The target is a DUF7660 domain-containing protein from Paenibacillaceae, possibly a single domain of it.

Target sequence: MNIYEELAEVDGRDGFIEFVHRLTKDLEENGEEWANVTLKDYLLGIASWVEDGVHERDEQNGRMPGASVPRRADVEWERLAFLLFAAGRYE

Starting binder sequence: SSIMEAILERSTKSPKSFIRAGHDALDVVLESPPSEADAQEELLRRLQENFAGHVRAGGVSAKFVRRSELLLRLIAAVIKKKRRQ

Predicted starting complex, target first:
């Protein structure tokens, strides 16, 4: 199963943890597929992906009148910020 | 659906708008039930056509190409999972 299919199968907390380990293996085995290989570039990639997703800063709330993209559940941004901050410090 | 047509319209405007439309499409396919897989496959197909259109028109960066290809592959993987259900 390729990593795109493994990502699509991620389910729950245990699935997430397993996928993080898989991601480290993918970097080791298929590093040439990776655009962002430094920690700095990886973190900037996270910010860019979220920015392009545009749900919190949604000046587009009115840009698709009558044809809104379904509102997904709010992402727990504060929890994600804690995760990202701790990951750099948690040995 | 009117949501899918709005996404497709946005995807034709500019390379930047295509990237945003790709994110919207990924959200749609993640949220949609397996019963809508045929419609989602059509959305993907039309997005692929619009991507190719931007490439043919020229003036696109390597970054645009890589981001677009990633989004399309992710959308395809999610649809494939839903068809197994």
């Amino acid at each position: 199963m390729n990593i795109y299919e493994e990502l699509a199968e991620v389910d729950g907390r245990d699935g997430f943890i397993e996928f993080v380990h898989r991601l480290t293996k993918d970097l080791e085995e298929n590093g040439e597929e990776w655009a962002n290989v430094t920690l700095k570039d990886y973190l900037l990639g996270i910010a860019s992906w979220v920015e392009d997703g545009v749900h919190e800063r949604d000046e587009q709330n009115g840009r698709m009148p009558g044809a809104s993209v379904p509102r997904r559940a709010d992402v727990e941004w504060e929890r994600l910020a804690f995760l990202l901050f701790a990951a750099g410090r948690y040995e | 659906s009117s949501i899918m047509e709005a996404i497709l319209e946005r995807s034709t405007k500019s390379p930047k708008s295509f990237i945003r439309a790709g994110h919207d499409a990924l959200d749609v396919v993640l949220e949609s039930p397996p019963s809508e897989a045929d419609a989602q496959e059509e959305l993907l197909r039309r997005l692929q056509e619009n991507f190719a259109g931007h490439v043919r028109a020229g003036g696109v960066s390597a970054k645009f190409v890589r981001r677009s290809e990633l989004l399309l592959r992710l959308i395809a993987a999610v649809i494939k999972k839903k068809r197994r259900q």

Binding was never measured, and every structure and effect described here comes from a structure prediction model.

The first design brings Ile7Tyr and His23Pro into the starting binder, and predicted affinity decreases sharply. Originally, Ile7 in helix 1 rests against target Val69, and His23 in helix 2 lies across target Trp49, Asp52 and Gly53. The mutant cannot be placed reliably on the target. Proline removes the imidazole ring and may distort the helix, although the bulkier tyrosine could share the blame. The starting binder remains the current lead.

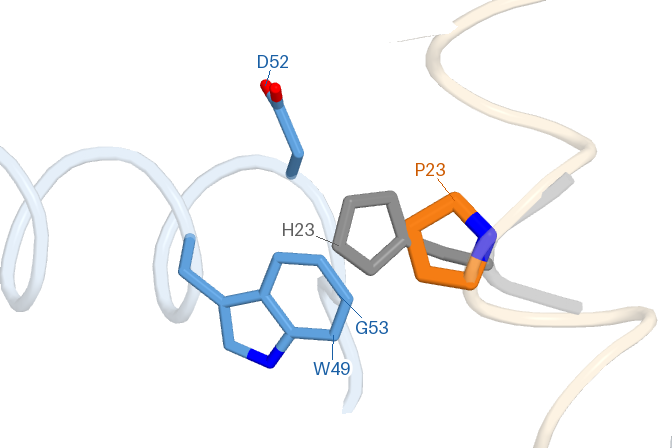
His23Pro overlaid on the earlier pose, with the old side chain in gray, the new one in orange, and target Trp49, Asp52 and Gly53 in blue. Throughout, dashed lines are the polar contacts of just the one model drawn; the text goes by what most predictions agree on, which may be fewer bonds.

With His23Phe and Leu30Ile, predicted affinity is essentially unchanged. Phenylalanine covers target Trp49, Asp52 and Gly53 as histidine does, suggesting that either flat ring suits this surface. Binder position 30, also in helix 2, forms no lasting contact with either side chain. The binder moves, separating its Ile3 from target Pro70 and its Ile19 from target Asp52. Neither mutation is kept.

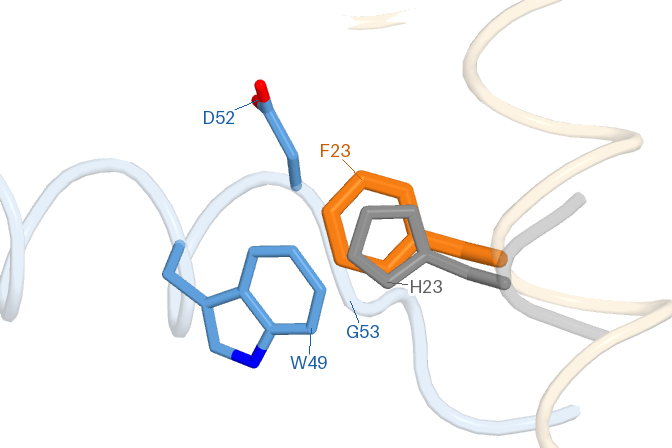
His23Phe beside target Trp49, Asp52 and Gly53.

Lys80Ile, Lys81Glu and Arg84Gln alter the end of helix 4, and the modelled interaction gets weaker. The salt bridges from Lys80 to target Glu5 and from Arg84 to target Glu9 disappear. Glu81 still meets target Ala8 and Glu9, but loses the lysine's hydrogen bond to the Ala8 backbone and brings a negative charge close to Glu9. The binder also shifts, giving up contacts with target Pro70 and Arg72. This acidic stretch of the target appears to prefer basic partners.

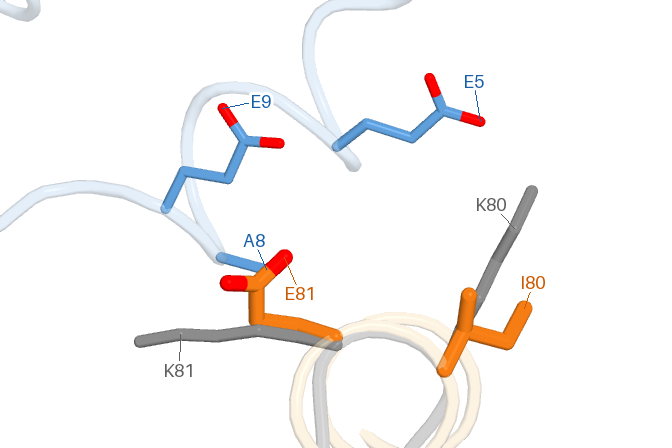
Lys81Glu and Lys80Ile opposite target Glu5, Ala8 and Glu9.

The next design combines Ile3Tyr, Asp27Arg and Leu70Asp, with a strongly negative predicted effect. In the current lead, Ile3 in helix 1 touches target Ser68 and Pro70, Asp27 in helix 2 pairs with target Arg72, and Leu70 in helix 4 leans on target Tyr4. No dependable complex emerges for the mutant. Setting arginine against arginine and putting a carboxylate against an aromatic ring are both plausible costs, but they cannot be separated here.

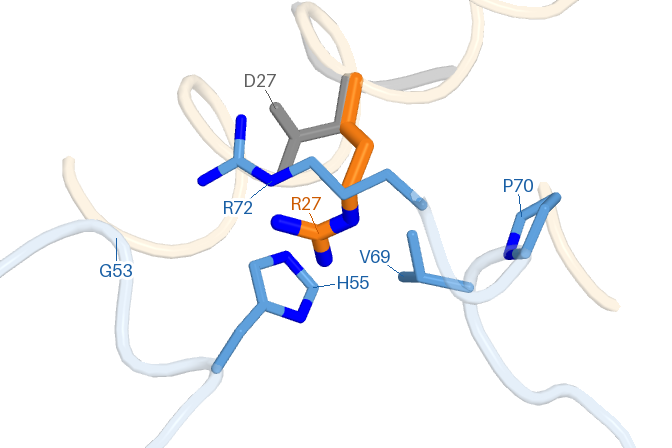
Asp27Arg superimposed on the earlier pose, near target His55, Val69, Pro70 and Arg72.

Ala21Ser, His23Phe and Ile75Leu together decrease predicted affinity. Phe23 again preserves the contacts with target Trp49, Asp52 and Gly53, and binder Ile19 again parts from Asp52. Binder positions 21 and 75 do not consistently reach the target before or after mutation. Since Phe23 is tolerated in the second design, the other mutations may disturb the binder's own helices, but the contacts leave the decline unexplained.

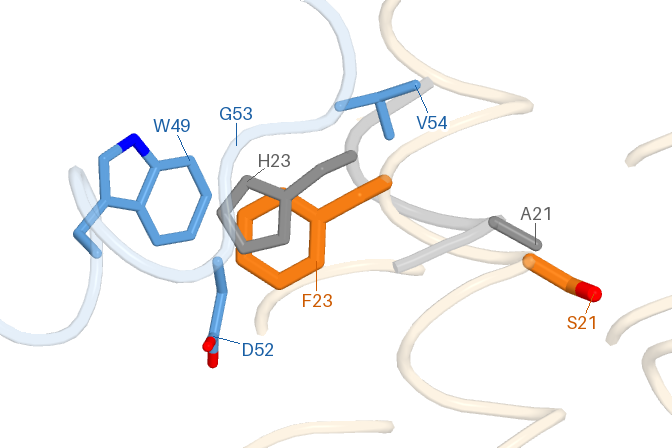
His23Phe and Ala21Ser with target Trp49, Asp52, Gly53 and Val54.

When His23Arg is paired with Arg73Phe, the modelled interaction gets much weaker. The ring lying on target Trp49, Asp52 and Gly53 becomes a long, flexible cation, while the helix 4 arginine alongside target Tyr4 becomes a rigid ring. One might expect a new salt bridge to Asp52 or stacking with Tyr4, yet the model finds no convincing arrangement. Shape may matter more here than a simple match of chemical groups.

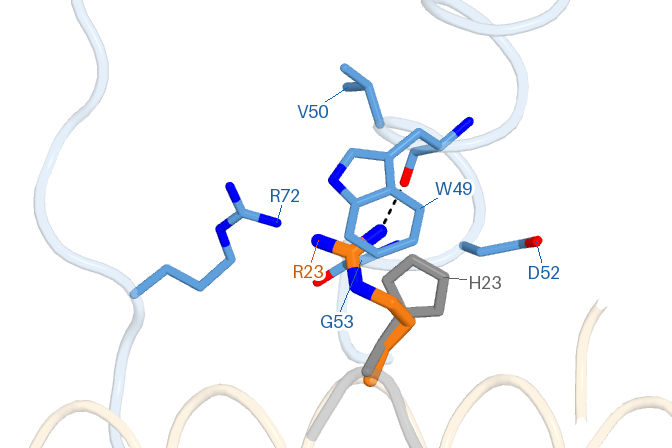
His23Arg among target Trp49, Val50, Asp52, Gly53 and Arg72.

Arg20Gly and Asp24Arg, both in helix 2, have a roughly neutral predicted effect. Arg20 only grazes target Asp52, as its replacement grazes target Glu56. Position 24 leaves target Val69 and hydrogen bonds to target Gln60. As the binder resettles, its Arg10 pairs with target Glu56, its Asp27 switches from target Arg72 to Arg57, and its Ile3 leaves target Pro70. Gains and losses seem to cancel, and the current lead stands.

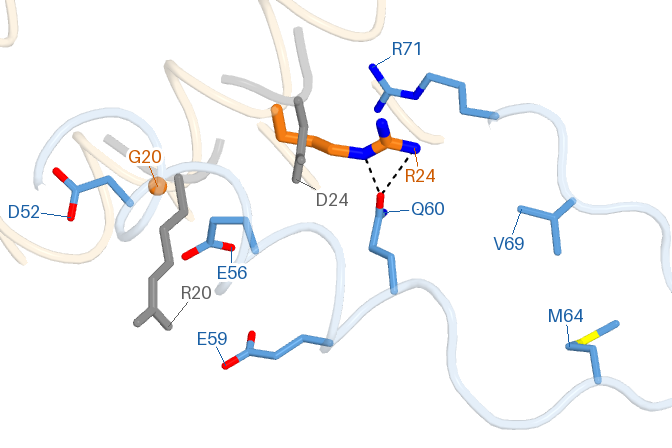
Asp24Arg and Arg20Gly with target residues including Asp52, Glu56, Gln60 and Val69.

For the design carrying Glu31Lys, Arg73Met and Ala77Leu, predicted affinity decreases steeply. Beforehand, Glu31 in helix 2 brushes target Arg72, and Arg73 and Ala77 in helix 4 both adjoin target Tyr4. Afterward the binder's placement is too uncertain to assign contacts. Lysine could repel the target arginine, and leucine could crowd the tyrosine where alanine fits.

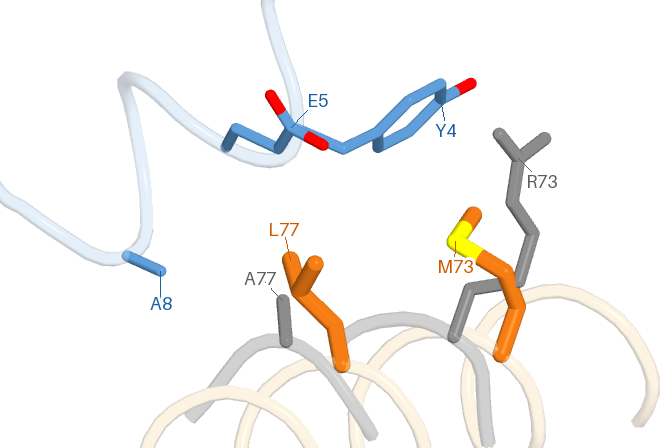
Ala77Leu and Arg73Met near target Tyr4, Glu5 and Ala8.

His54Tyr and Ala77Pro make the modelled interaction stronger. Pro77 retains alanine's contact with target Tyr4 and also reaches target Glu5. Binder Arg73 gains a hydrogen bond to that tyrosine, while binder Lys81 stops resting against target Ala8. Proline usually strains a helix, but its compact ring may suit this close approach. Binder position 54, in helix 3, stays out of the interface, though an indirect contribution is possible. Both mutations pass into the current lead.

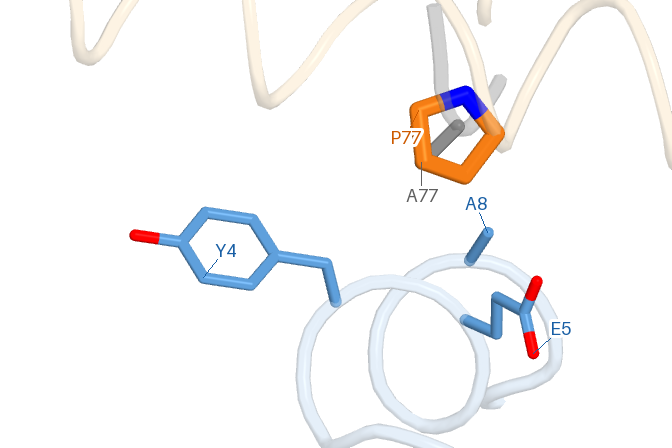
Ala77Pro beside target Tyr4, Glu5 and Ala8.

On this background, the predicted effect of Asp27Pro and Arg73Leu is negative. Position 27 exchanges a salt bridge to target Arg72 for simple contact with target Arg71. Leu73 remains against target Tyr4 but cannot supply arginine's hydrogen bond. Losing these polar interactions may contribute, although the seventh design trades the same salt bridge away without evident cost, so strain from proline in helix 2 is another candidate.

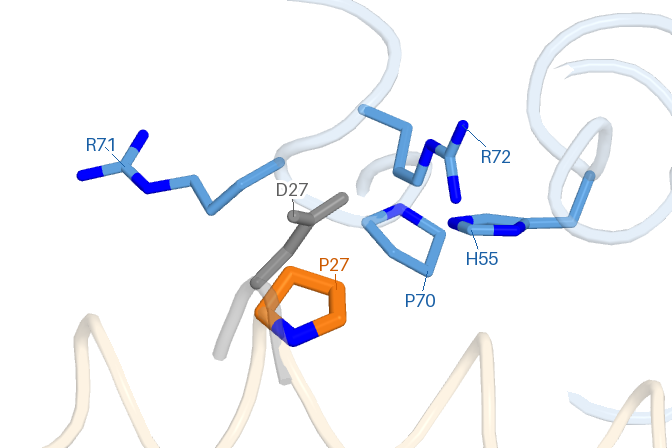
Asp27Pro with target His55, Pro70, Arg71 and Arg72.

A design with Ile19Met, Leu71Asn and Lys80Leu shows decreased predicted affinity. Met19 in helix 2 keeps isoleucine's contact with target Asp52. In helix 4, Leu71 sits against target Trp49, which the polar asparagine scarcely reaches, and Leu80 forfeits the salt bridge to target Glu5. Poorer burial of the tryptophan and the missing charge pair are the likeliest causes.

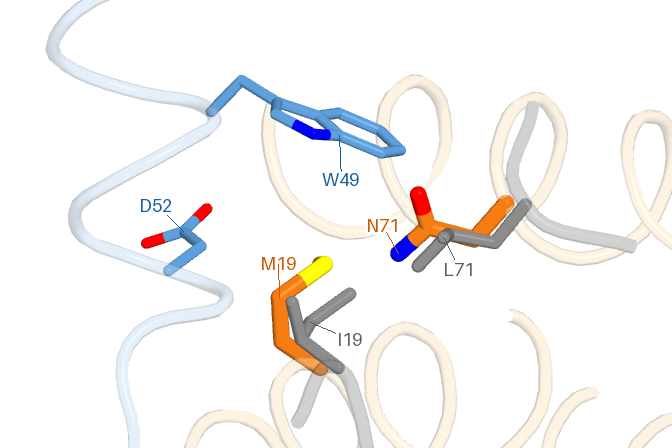
Ile19Met and Leu71Asn around target Trp49 and Asp52.

Leu70Phe and Leu71Ala redistribute bulk within helix 4, and the modelled interaction weakens. Phe70 touches target Trp49 as well as target Tyr4, the original leucine's partner, and position 71 still meets Trp49 as alanine. No partner is lost, so the explanation is uncertain. A methyl group presumably covers less of the indole than leucine does, and the neighboring ring may not make up the difference.

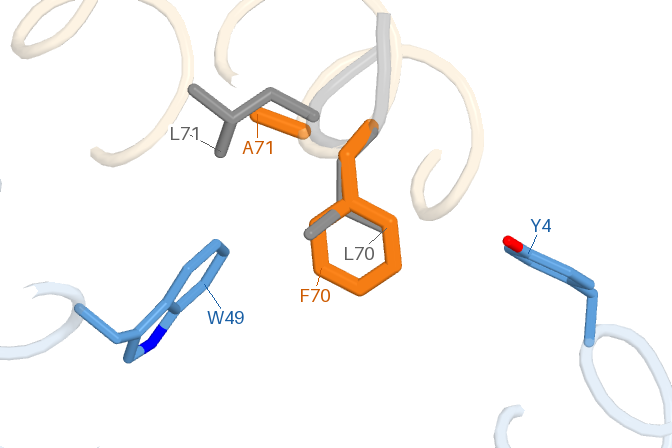
Leu70Phe and Leu71Ala facing target Tyr4 and Trp49.

With Asp24Gly and Gly53Asp in the binder, predicted affinity increases. Glycine gives up the contact between Asp24 and target Val69, while binder position 53, in helix 3, has no regular partner in either form. The binder repositions, and its Arg10 in helix 1 forms a salt bridge with target Glu56. Removing a carboxylate from beside a nonpolar residue may permit this fit, although neither mutation is tested alone. This design becomes the current lead.

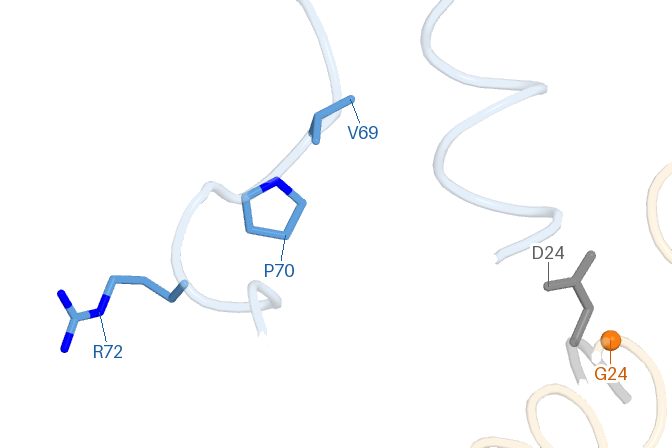
Asp24Gly near target Val69, Pro70 and Arg72.

His23Thr, Asp27Thr and Val78Pro have a large negative predicted effect. In the current lead, His23 still spans target Trp49, Asp52 and Gly53, whereas Asp27 and Val78 only skim target His55 and Ala8, respectively. The mutant has no well-defined binding mode. Threonine probably cannot replace the histidine's flat surface, and another proline directly after Pro77 may be more than helix 4 can accommodate.

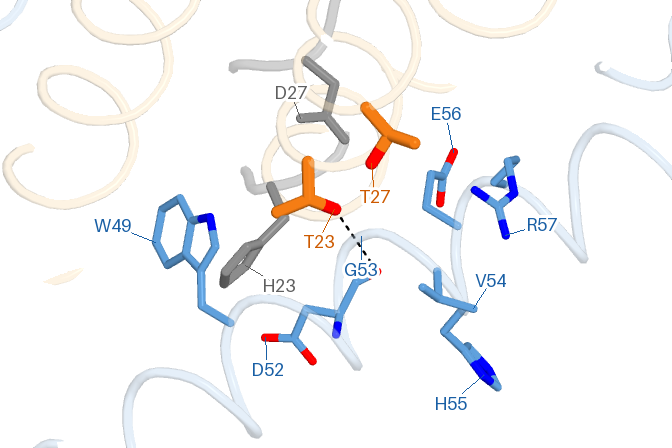
His23Thr and Asp27Thr with target residues including Trp49, Asp52, Gly53 and His55.

Combining Ala6Asp with Leu71Phe makes the modelled interaction far weaker. Ala6 in helix 1 hardly reaches target Gln60, while Asp6 forms a salt bridge with target Arg63 and touches target Met64. Phe71 stays against target Trp49, and the binder changes position. These contacts do not account for the loss. The larger ring may displace the binder from a better fit, and a new salt bridge evidently does not guarantee a better prediction.

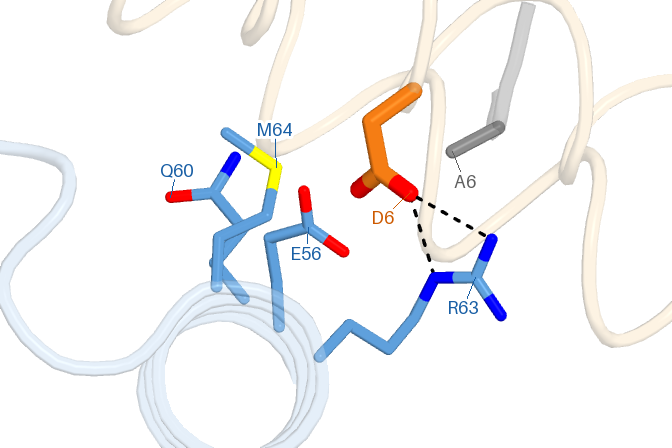
Ala6Asp among target Glu56, Gln60, Arg63 and Met64.

After the mutations Ile3Lys, Leu26Trp and Leu70Gly, predicted affinity decreases greatly. Ile3 has no persistent partner in the current lead, but Leu26 in helix 2 abuts target Trp49 and Leu70 abuts target Tyr4. The model cannot settle on a complex for the mutant. Tryptophan may overfill the space at position 26, while glycine strips away a nonpolar side chain and may loosen helix 4.

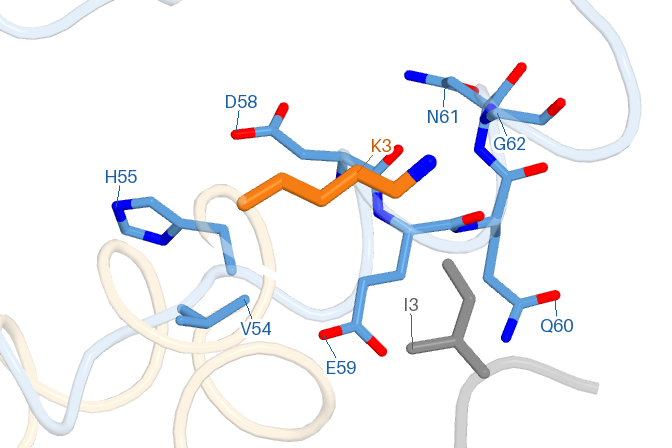
Ile3Lys overlaid on the earlier pose, near target Val54, His55 and the stretch from Asp58 to Gly62.

For Arg10Ser together with Arg73Trp, the predicted effect is strongly negative. The mutations remove the arginine that pairs with target Glu56 and the one that lies along target Tyr4 and hydrogen bonds to it. No trustworthy geometry remains from which to read new contacts. Serine is short and uncharged, and tryptophan may be too broad beside the tyrosine, so either could be responsible.

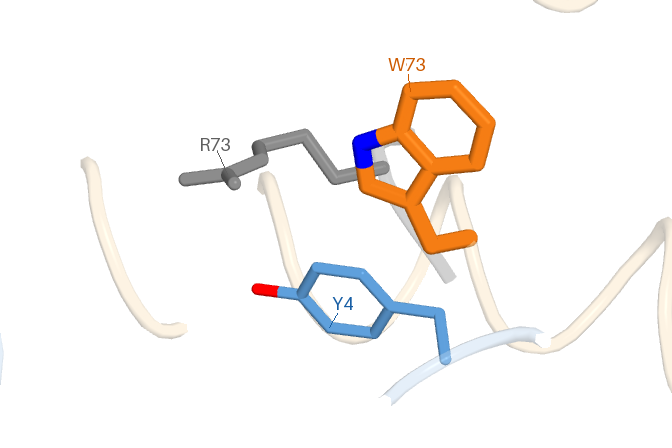
Arg73Trp next to target Tyr4.

Ser2Pro, Pro33Asp and Leu72Phe increase predicted affinity. They lie in helix 1, a loop and helix 4, respectively, and none engages the target consistently before or after mutation. Elsewhere, binder Arg20 gains a hydrogen bond to the backbone of target Glu51, and binder Val78 closes against target Ala8. An adjustment within the binder's fold is a reasonable inference, though no single mutation can be credited. All three are kept.

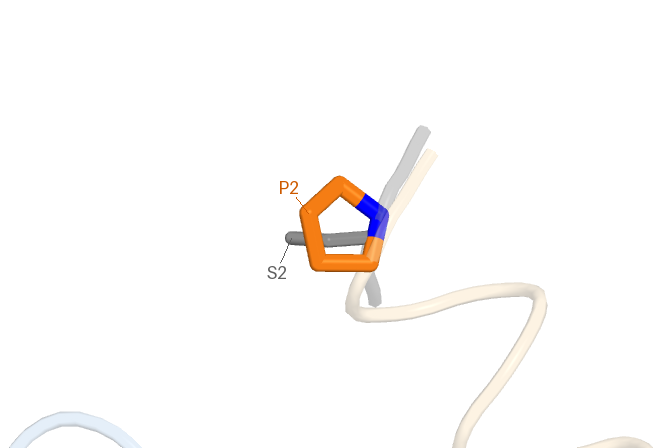
Ser2Pro, with no target residue near enough to be shown.

This last design is the best overall, with a confidently modelled interface and predicted affinity far above that of the start. It carries Ser2Pro, Asp24Gly, Pro33Asp, Gly53Asp, His54Tyr, Leu72Phe and Ala77Pro.

Final binder sequence: SPIMEAILERSTKSPKSFIRAGHGALDVVLESDPSEADAQEELLRRLQENFADYVRAGGVSAKFVRRSELLFRLIAPVIKKKRRQ

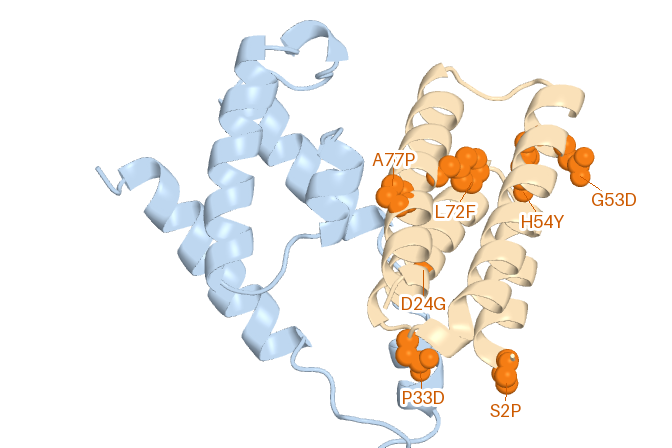
The whole final complex, with the target in pale blue, the binder in pale orange and the side chains that differ from the start as orange spheres.

The predictions favor a binder that surrounds target Tyr4 and Trp49 with moderately sized nonpolar side chains: leucines at binder positions 26, 70, 71 and 74, and a compact proline or alanine at 77. Position 23 calls for a flat ring, histidine or phenylalanine, over target Trp49, Asp52 and Gly53. Arginine is preferred at 73, beside target Tyr4, since every design replacing it fares worse.

Around this center, the predictions favor complementary charges. Binder Arg10, Arg67 and Arg84 pair with target Glu56, Asp52 and Glu9, respectively, and binder Arg20 and Lys81 hydrogen bond to the target backbone. In the final model, binder Glu31 engages target His55, Arg57 and Arg71, while binder Ile3 and Ile7 rest against target Glu56. Position 24 can do without a side chain.

Because the mutations always come in groups, the warnings for individual binder positions remain inferences. The predictions argue against shrinking, enlarging or adding polarity to the central leucines, removing the ring at 23, placing proline at 23, 27 or 78, and stripping positive charge from the end of helix 4, where it faces target Glu5 and Glu9.